The surface that this antibody Fv covers on its target, a DUF4440 domain-containing protein from Flavobacteriales, consists mostly of β-strands and an adjoining loop, with a few residues from near the N-terminus at its edge. It mixes acidic, basic and nonpolar side chains with exposed backbone. All structures and binding outcomes described here are computed, and none comes from an assay.

Target sequence: MQKPTMQVWTDAWKKADPEVFKNVYAENGLIFPPNKPVVVGKENILDFMKGGLGKVDVFFEADSLELSENLAFEYGVFKDVEAESGKVMGEGKYSVTWILENSVWKILCHSWEMPVKL

Starting Fv: VH: EVQLVQSGAEVKKPGSSVKVSCKASGGTVRRYGISWVRQAPGQGLEWMGGISFITGEANYAQKFQGRVTITADESTSTAYMELSSLRSEDTAVYYCARVRSLEGLLDSWGQGTLVTVSS VL: NFMLTQPHSVSESPGKTVTISCTRSSGSIGSNYVYWYQQRPGSAPTTVIYRNDKLASGVPDRFSGSIDSSSNSASLTISGLKTEDEADYYCQSIDYPFKNLVFGGGTKLTVL

The predicted pose of the binder on its target:
């Protein structure tokens, strides 16, 4: 069985095509942005994120990936990287629940945290 | 803490392939990856590529793209590096090292595997 | 897509201080962490400095690392030089766009 990979998110984000990016998420997907209300549904997720599409590259490294039938759970760390310079612009931790829909892994829940600047 | 033990030295003919193993013990590699680094006689360290034990995703230095295949067996905590179409210039010591790929630190190294390519 | 350049060799007398440079060819040296490794003949490398200036476990505090943005370089400094410090030293960083590890060419330290 093919494992889900956050590389799909990284590639879709870099492509900066709204249709490609929103379809990384399940129809009723959820995101949990730091200090903001939950955003429900892939269209609303796109609206929340579209202003930042492709502005930096985002790389993920999983600390854990656990699969069971049509679900997977993943958590790890990420870095926001300026594409041309390679400069780290931000970093944090994430967790993702994947769901297998029609033989394609889609993000069902996506949560992340970044250091708070004081 | 973690120990990386590599397979033994190999003598190969040009045009053949070599597969070097790297087994982790005494610690965890589940949250880590393995990088492969080679060193030709009298020369510096050269990164070849790496793999995540979690995702099974590999990445390769451009120089080796198409000739190197890096794989991992999570159940045995063992990574493998296979280099094909060997040339005399591939004579080197091949090291594996544990890495957090987004950090880039190689914090534990195997003992090295000498691969000699001679006619 | 950057290179790290080190002097091919350096030498200094016991008790003195030596500095090994590591110059980044493009982009800022401060964009990514720099790591330093020591390698003795016939042995695998071992970590001396991680994350620019942090001393690895078991390494004497006469070793130190630093970053200099004006010269776009990192430096490994060894004070109170001892004969057992004679080794090859490599700097290393990461090129995030490709997630490639980049090594400097290495520096042979001779203690005379």
């Amino acid at each position: 069985m093919q494992k889900p990979t956050m590389q799909v998110w990284t590639d879709a984000w870099k492509k900066a095509d709204p249709e490609v990016f929103k379809n990384v998420y399940a129809e009723n997907g959820l995101i949990f942005p730091p200090n903001k209300p939950v955003v429900v549904g892939k269209e609303n997720i796109l609206d929340f994120m579209k202003g930042g599409l492709g502005k930096v590259d985002v790389f993920f490294e999983a600390d854990s990936l656990e699969l069971s039938e049509n679900l997977a759970f993943e958590y790890g760390v990420f870095k926001d990287v300026e594409a041309e310079s390679g400069k780290v612009m931000g970093e944090g931790k994430y967790s993702v629940t994947w769901i297998l829909e029609n033989s394609v892994w889609k993000i069902l829940c996506h949560s992340w945290e970044m250091p708070v600047k004081l | 803490e973690v120990q990386l033990v590599q397979s033994g030295a190999e003598v190969k003919k040009p045009g053949s392939s070599v597969k070097v193993s790297c087994k982790a013990s005494g610690g965890t590699v589940r949250r880590y990856g393995i990088s492969w680094v080679r060193q030709a006689p009298g020369q510096g360290l050269e990164w070849m590529g790496g793999i995540s034990f979690i995702t099974g995703e590999a990445n390769y230095a451009q120089k080796f793209q198409g000739r190197v295949t890096i794989t991992a067996d999570e159940s045995t905590s063992t990574a493998y590096m296979e280099l094909s179409s060997l040339r005399s210039e591939d004579t080197a010591v091949y090291y594996c090292a544990r890495v957090r790929s987004l950090e880039g630190l190689l914090d534990s190294w195997g003992q090295g595997t000498l691969v000699t390519v001679s006619s | 897509n950057f290179m790290l350049t080190q002097p091919h060799s350096v030498s200094e007398s016991p008790g003195k201080t030596v500095t090994i440079s590591c110059t980044r060819s493009s982009g800022s040296i401060g964009s990514n962490y720099v790591y330093w490794y020591q390698q003795r003949p016939g042995s695998a490398p071992t970590t001396v400095i991680y994350r620019n200036d942090k001393l690895a476990s078991g390494v004497p505090d006469r070793f130190s690392g630093s970053i200099d943005s004006s010269s776009n370089s990192a430096s490994l400094t060894i004070s109170g030089l001892k004969t057992e410090d004679e080794a090859d030293y490599y700097c290393q960083s990461i090129d995030y766009p490709f997630k490639n590890l980049v090594f400097g060419g290495g520096t042979k330290l001779t203690v005379l």

Numbering runs sequentially along each chain, without an antibody scheme. Binder residues are marked heavy-chain or light-chain, and unmarked residues belong to the target. Each design is compared with its parent, the best design up to that point.

Carrying heavy-chain Ile54 to Val, the binder is predicted to bind better than the starting Fv. In CDR-H2, isoleucine lies against Ala62, Asp63, Ser64 and Leu65 and has a backbone hydrogen bond with Lys3. Valine keeps only the packing from Ala62 to Ser64. Elsewhere, heavy-chain Glu74 loses its salt bridge to Lys3, while light-chain Lys99 gains a hydrogen bond to Gln7. The smaller side chain may let the Fv settle differently, though the contacts alone do not explain the gain. This design becomes the parent.

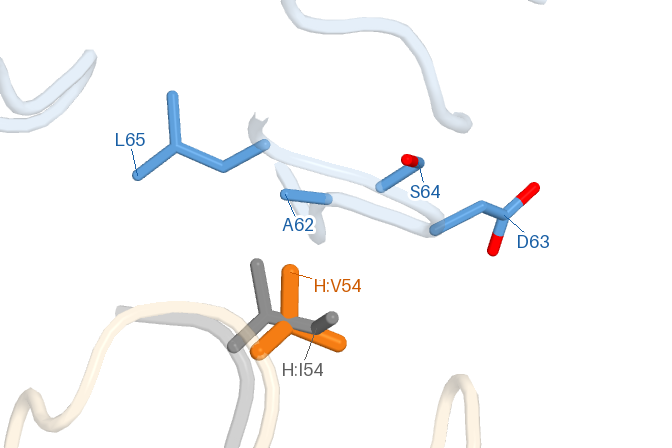
Heavy-chain Ile54 to Val, with the old side chain in gray, the new in orange, and target residues Ala62 through Leu65 in blue. The close-ups each come from a single predicted structure, whose polar contacts are dashed; the description keeps to bonds found in a majority of the models.

With light-chain Asn32 mutated to Arg, the modelled interaction is strongly disfavoured. The CDR-L1 asparagine hydrogen-bonds to the backbone of Gly86 in the target's loop. The variant cannot be placed reliably on the target, but arginine is plausibly too long for so close an approach.

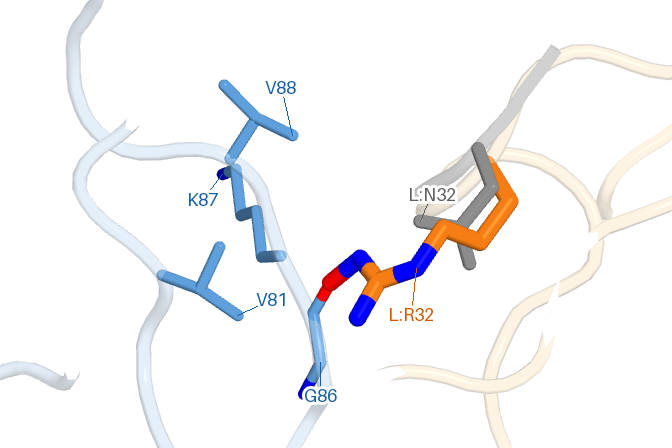
Light-chain Asn32 to Arg, with Val81, Gly86, Lys87 and Val88.

For light-chain Lys99 to Tyr, predicted affinity declines sharply. This CDR-L3 lysine rests against Phe59 and hydrogen-bonds to Gln7. No dependable complex emerges with tyrosine, whose rigid ring may be unable to serve both partners as a flexible chain does.

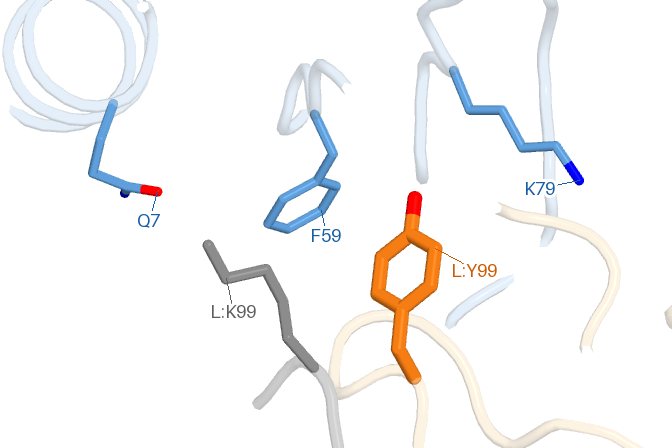
Light-chain Lys99 to Tyr, with Gln7, Phe59 and Lys79.

Carrying heavy-chain Thr55 to Arg, the binder is greatly impaired in computed binding. The CDR-H2 threonine only grazes Lys3 and Ala62, so there is little contact to lose. The variant's placement is uncertain, and the fault may lie in added bulk or in a positive charge near Lys3.

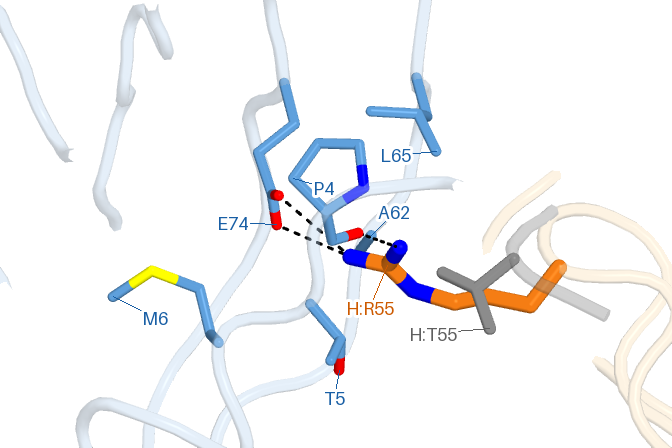
Heavy-chain Thr55 to Arg, with target residues including Thr5, Ala62 and Leu65.

Under the mutation of heavy-chain Arg100 to Ile, binding is expected to be heavily disfavoured. In the parent, this CDR-H3 arginine lies along Glu61 and forms salt bridges with both Glu61 and Asp63. Isoleucine yields no trustworthy structure, and would presumably leave these carboxylates facing hydrocarbon in place of a countercharge.

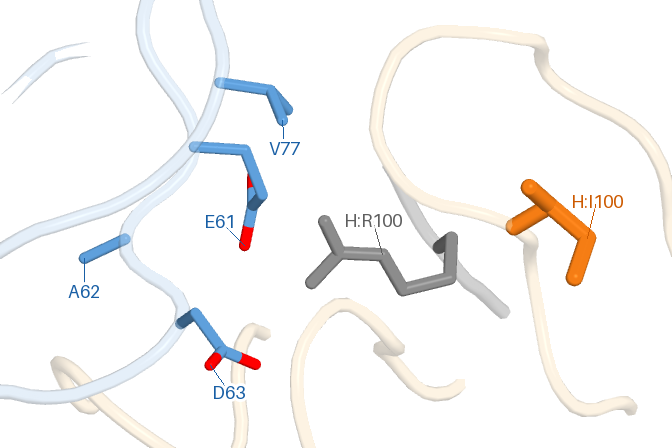
Heavy-chain Arg100 to Ile, with Glu61, Ala62, Asp63 and Val77.

For heavy-chain Leu102 to Gly, computed affinity falls steeply. From CDR-H3, leucine nestles against Phe59, Phe60, Glu61, Phe78 and Lys79, with backbone hydrogen bonds to Glu61 and Lys79. The glycine design has no well-defined binding mode. Removing the side chain probably both empties this patch and loosens the backbone that makes those bonds.

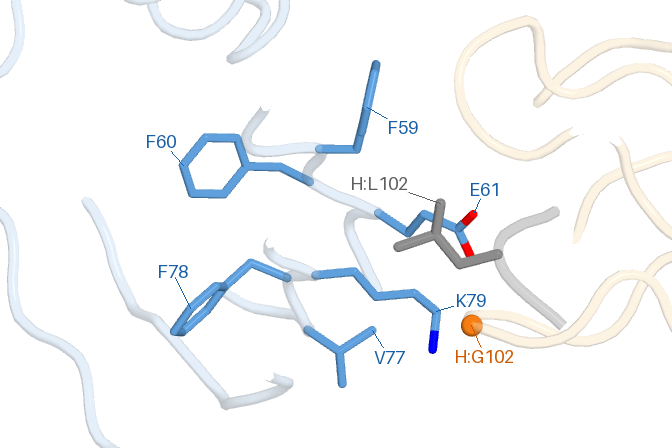
Heavy-chain Leu102 to Gly, with Phe59 through Glu61 and Val77 through Lys79.

Carrying heavy-chain Arg100 to Tyr, the binder is predicted to bind far more weakly than the parent. The bound geometry is again unresolved. Tyrosine offers length and a hydrogen-bond donor but no positive charge, which suggests that polarity alone does not satisfy Glu61 and Asp63.

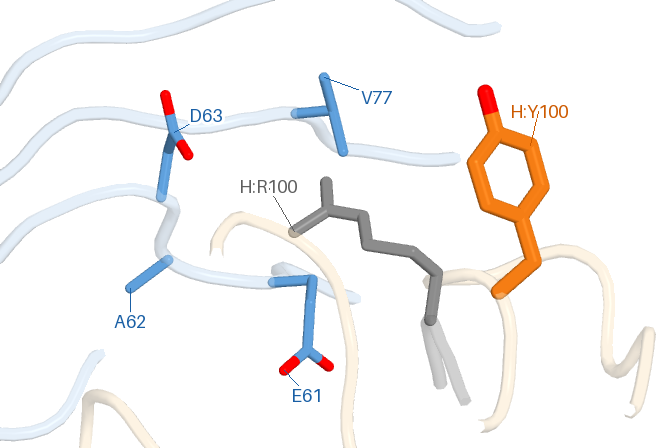
Heavy-chain Arg100 to Tyr, with Glu61, Ala62, Asp63 and Val77.

With heavy-chain Ser101 to Asn and heavy-chain Glu103 to Asp together, the modelled interaction is strongly disfavoured. In the parent's CDR-H3, serine holds Glu61 through backbone and side-chain hydrogen bonds, while glutamate just brushes Lys79. Asparagine may not fit where the small hydroxyl does, but the complex is uncertain and neither mutation is tested alone.

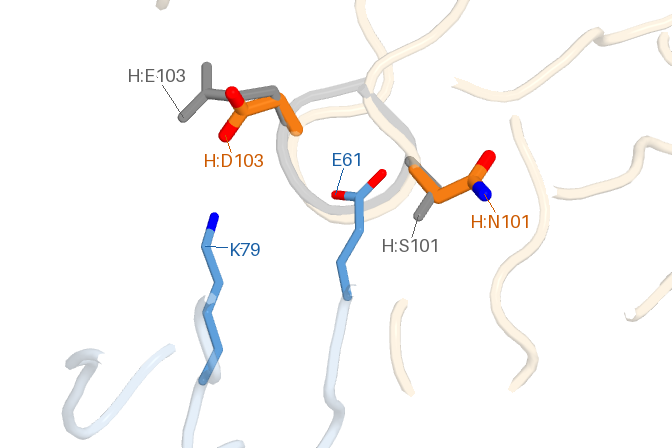
Heavy-chain Ser101 to Asn and Glu103 to Asp, with the target's Glu61 and Lys79.

For heavy-chain Arg31 to Asn, predicted affinity drops markedly. The CDR-H1 arginine leans on Asp63, without a salt bridge in this parent. Asparagine gives no reliable placement, perhaps because it lacks both the reach and the charge that suit this acidic stretch.

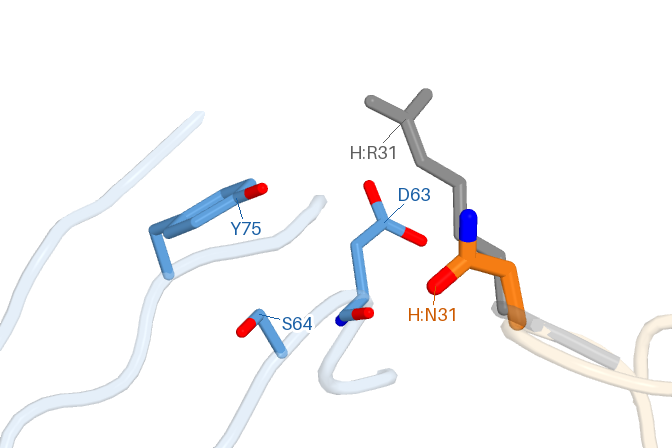
Heavy-chain Arg31 to Asn, with Asp63, Ser64 and Tyr75.

Carrying heavy-chain Arg30 to Ser and light-chain Ser31 to Asn, the binder improves in predicted binding. The CDR-H1 position stays peripheral, trading faint contact with Ser64 and Glu66 for faint contact with Asp63. In CDR-L1, asparagine retains the packing against Lys87 and adds a hydrogen bond to the Ser85 backbone. Heavy-chain Val54 now reaches Leu65, and heavy-chain Arg100 bonds to the Ala62 backbone. The amide's longer reach is a plausible contributor, although the credit cannot be divided. Both mutations pass into the new parent.

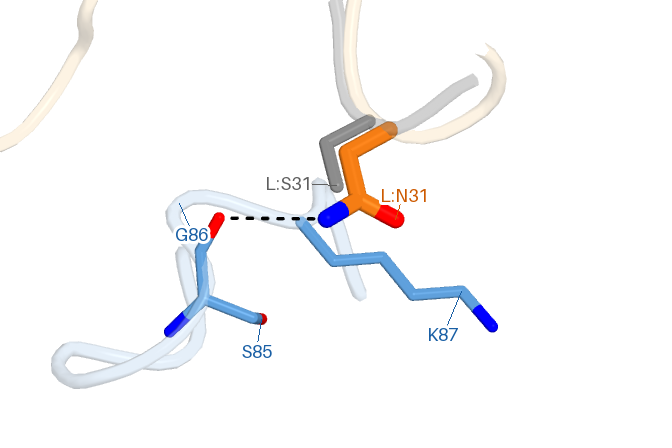
Light-chain Ser31 to Asn, with Ser85, Gly86 and Lys87.

Under heavy-chain Val54 to Asn, interaction with the target is predicted to be much less favourable. Valine covers the strand from Ala62 to Leu65, whereas asparagine scarcely meets Ala62. Hydrogen bonds disappear between heavy-chain Glu57 and Thr5, heavy-chain Arg100 and Ala62, and heavy-chain Leu102 and Lys79. Light-chain Tyr33 gains a bond to Glu91, and heavy-chain Glu103 pairs with Lys79 but nears the like charge of Glu91. A polar amide, costly to strip of water, seems a poor substitute for nonpolar packing here.

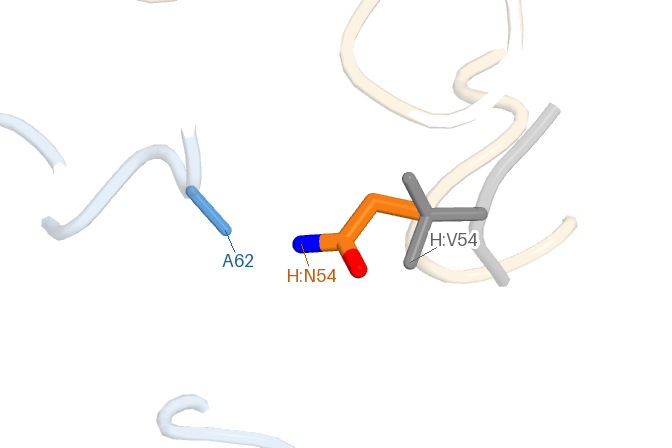
Heavy-chain Val54 to Asn near Ala62, with the parent laid onto the new pose.

For heavy-chain Tyr32 to Phe combined with light-chain Asn32 to Leu, computed affinity declines greatly. Neither aromatic residue in CDR-H1 makes lasting contact with the target. Leucine gives up the hydrogen bond to Gly86 and finds no replacement. Heavy-chain Arg100 loses hold of Glu61 and Ala62, light-chain Arg51 approaches the like charge of Lys79, and heavy-chain Glu103 again bridges to Lys79 while nearing Glu91. The earlier arginine result also points to a need for the light-chain asparagine, though the heavy-chain mutation may share the blame.

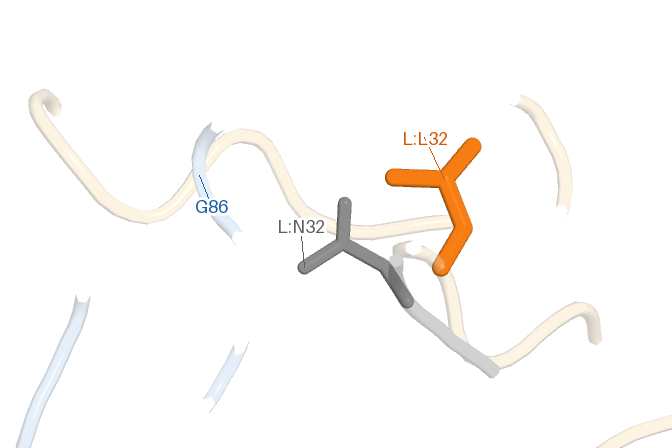
Light-chain Asn32 to Leu, with Gly86.

Carrying heavy-chain Val54 to Met and heavy-chain Glu57 to Asn, the binder is severely impaired in modelled binding. These CDR-H2 mutations replace the residue covering Ala62 to Leu65 and the hydrogen-bond partner of Thr5, and no convincing complex results. Methionine may be too long or asparagine too short, and the two effects cannot be separated.

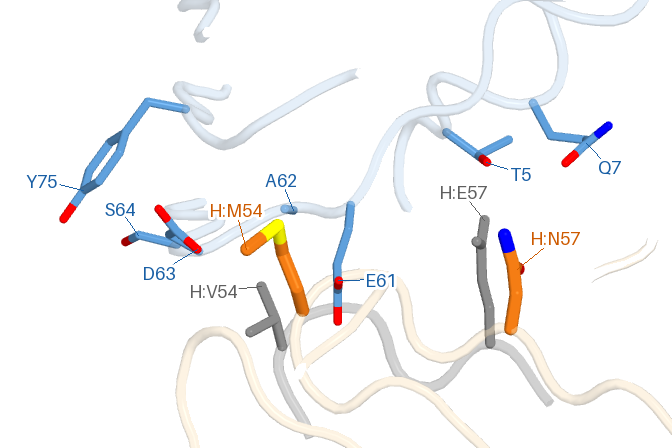
Heavy-chain Val54 to Met and Glu57 to Asn, laid onto the parent's pose, with target residues including Thr5, Ala62, Asp63 and Ser64.

With light-chain Pro97 mutated to Asn, the predicted interaction is favoured. Proline in CDR-L3 sits against Gly86, whereas asparagine hydrogen-bonds to the backbone of Ala83. The exposed loop backbone appears to reward a polar partner, and the gain comes even though heavy-chain Arg100 loses its bond to Ala62. This design becomes the parent.

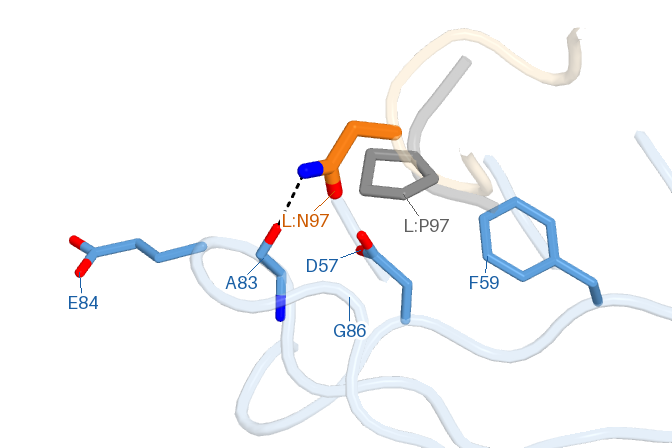
Light-chain Pro97 to Asn, with Asp57, Phe59, Ala83, Glu84 and Gly86.

For heavy-chain Ser30 to Tyr, predicted affinity declines. Serine hardly reaches Asp63, while tyrosine lies against it and hydrogen-bonds to Tyr75. These added contacts do not explain the loss, and serine is retained.

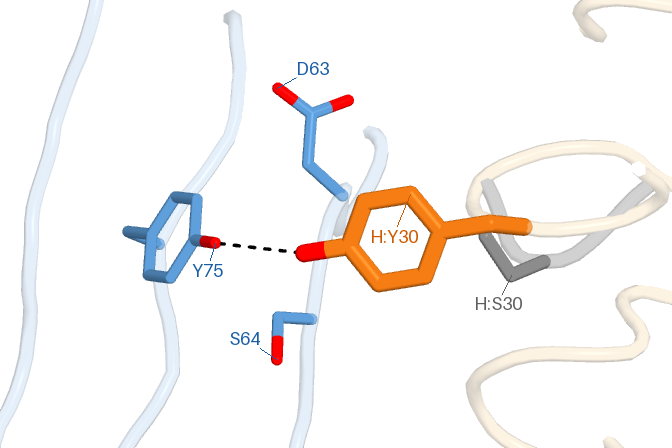
Heavy-chain Ser30 to Tyr, with Asp63, Ser64 and Tyr75.

Carrying heavy-chain Arg100 to Lys, the binder is expected to bind less well than the parent. Lysine still lies along Glu61 and pairs with Asp63, but the salt bridge to Glu61 is gone. Heavy-chain Arg31 gains a salt bridge to Asp63, while heavy-chain Leu102 and light-chain Tyr96 lose their hydrogen bonds to Lys79. The penalty is milder than those of isoleucine and tyrosine in an earlier parent, suggesting that charge does part of the work and that arginine's broad guanidinium group better spans both carboxylates.

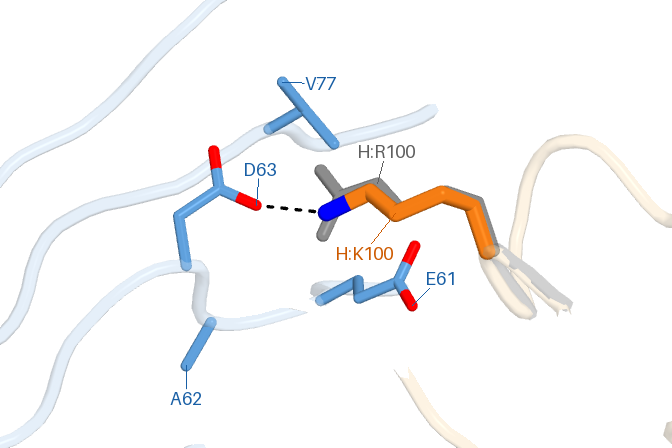
Heavy-chain Arg100 to Lys, with Glu61, Ala62, Asp63 and Val77.

The best design overall combines heavy-chain Arg30 to Ser and Ile54 to Val with light-chain Ser31 to Asn and Pro97 to Asn. It is predicted to bind far better than the starting Fv, and its interface is modelled with confidence.

Final Fv: VH: EVQLVQSGAEVKKPGSSVKVSCKASGGTVSRYGISWVRQAPGQGLEWMGGISFVTGEANYAQKFQGRVTITADESTSTAYMELSSLRSEDTAVYYCARVRSLEGLLDSWGQGTLVTVSS VL: NFMLTQPHSVSESPGKTVTISCTRSSGSIGNNYVYWYQQRPGSAPTTVIYRNDKLASGVPDRFSGSIDSSSNSASLTISGLKTEDEADYYCQSIDYNFKNLVFGGGTKLTVL

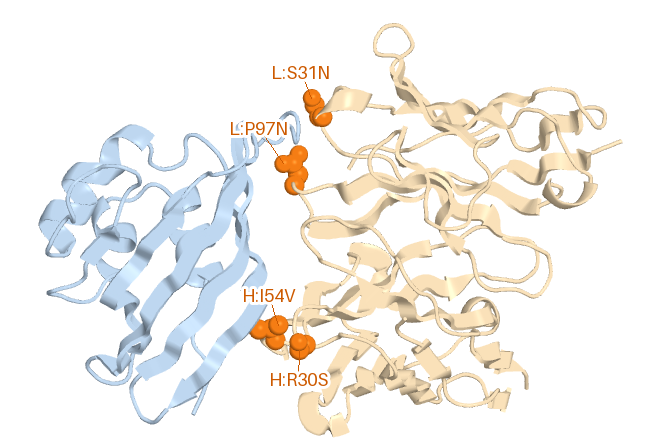
The whole final complex, with the target in pale blue, the binder in pale orange, and side chains that differ from the start as orange spheres.

On this target, the predictions favour a binder anchored on the strands by CDR-H3. Heavy-chain Arg100 spans Glu61 and Asp63, heavy-chain Ser101 hydrogen-bonds to Glu61, and heavy-chain Leu102 supplies nonpolar bulk between Phe59 and Lys79. Around this core they favour a compact nonpolar residue at heavy-chain position 54 and long basic side chains at heavy-chain position 31 and light-chain position 99. Light-chain Tyr96 adds packing and heavy-chain Glu57 a bond to Thr5, though neither is varied alone. Along the target's loop, the preferred design presents asparagines at light-chain positions 31, 32 and 97 to the backbone of Ser85, Gly86 and Ala83, respectively.

The predictions count against removing the positive charges that face the acidic strand, stripping away nonpolar packing or making it polar, and placing large side chains at the lightly engaged heavy-chain positions 30 and 55, even where they add contacts.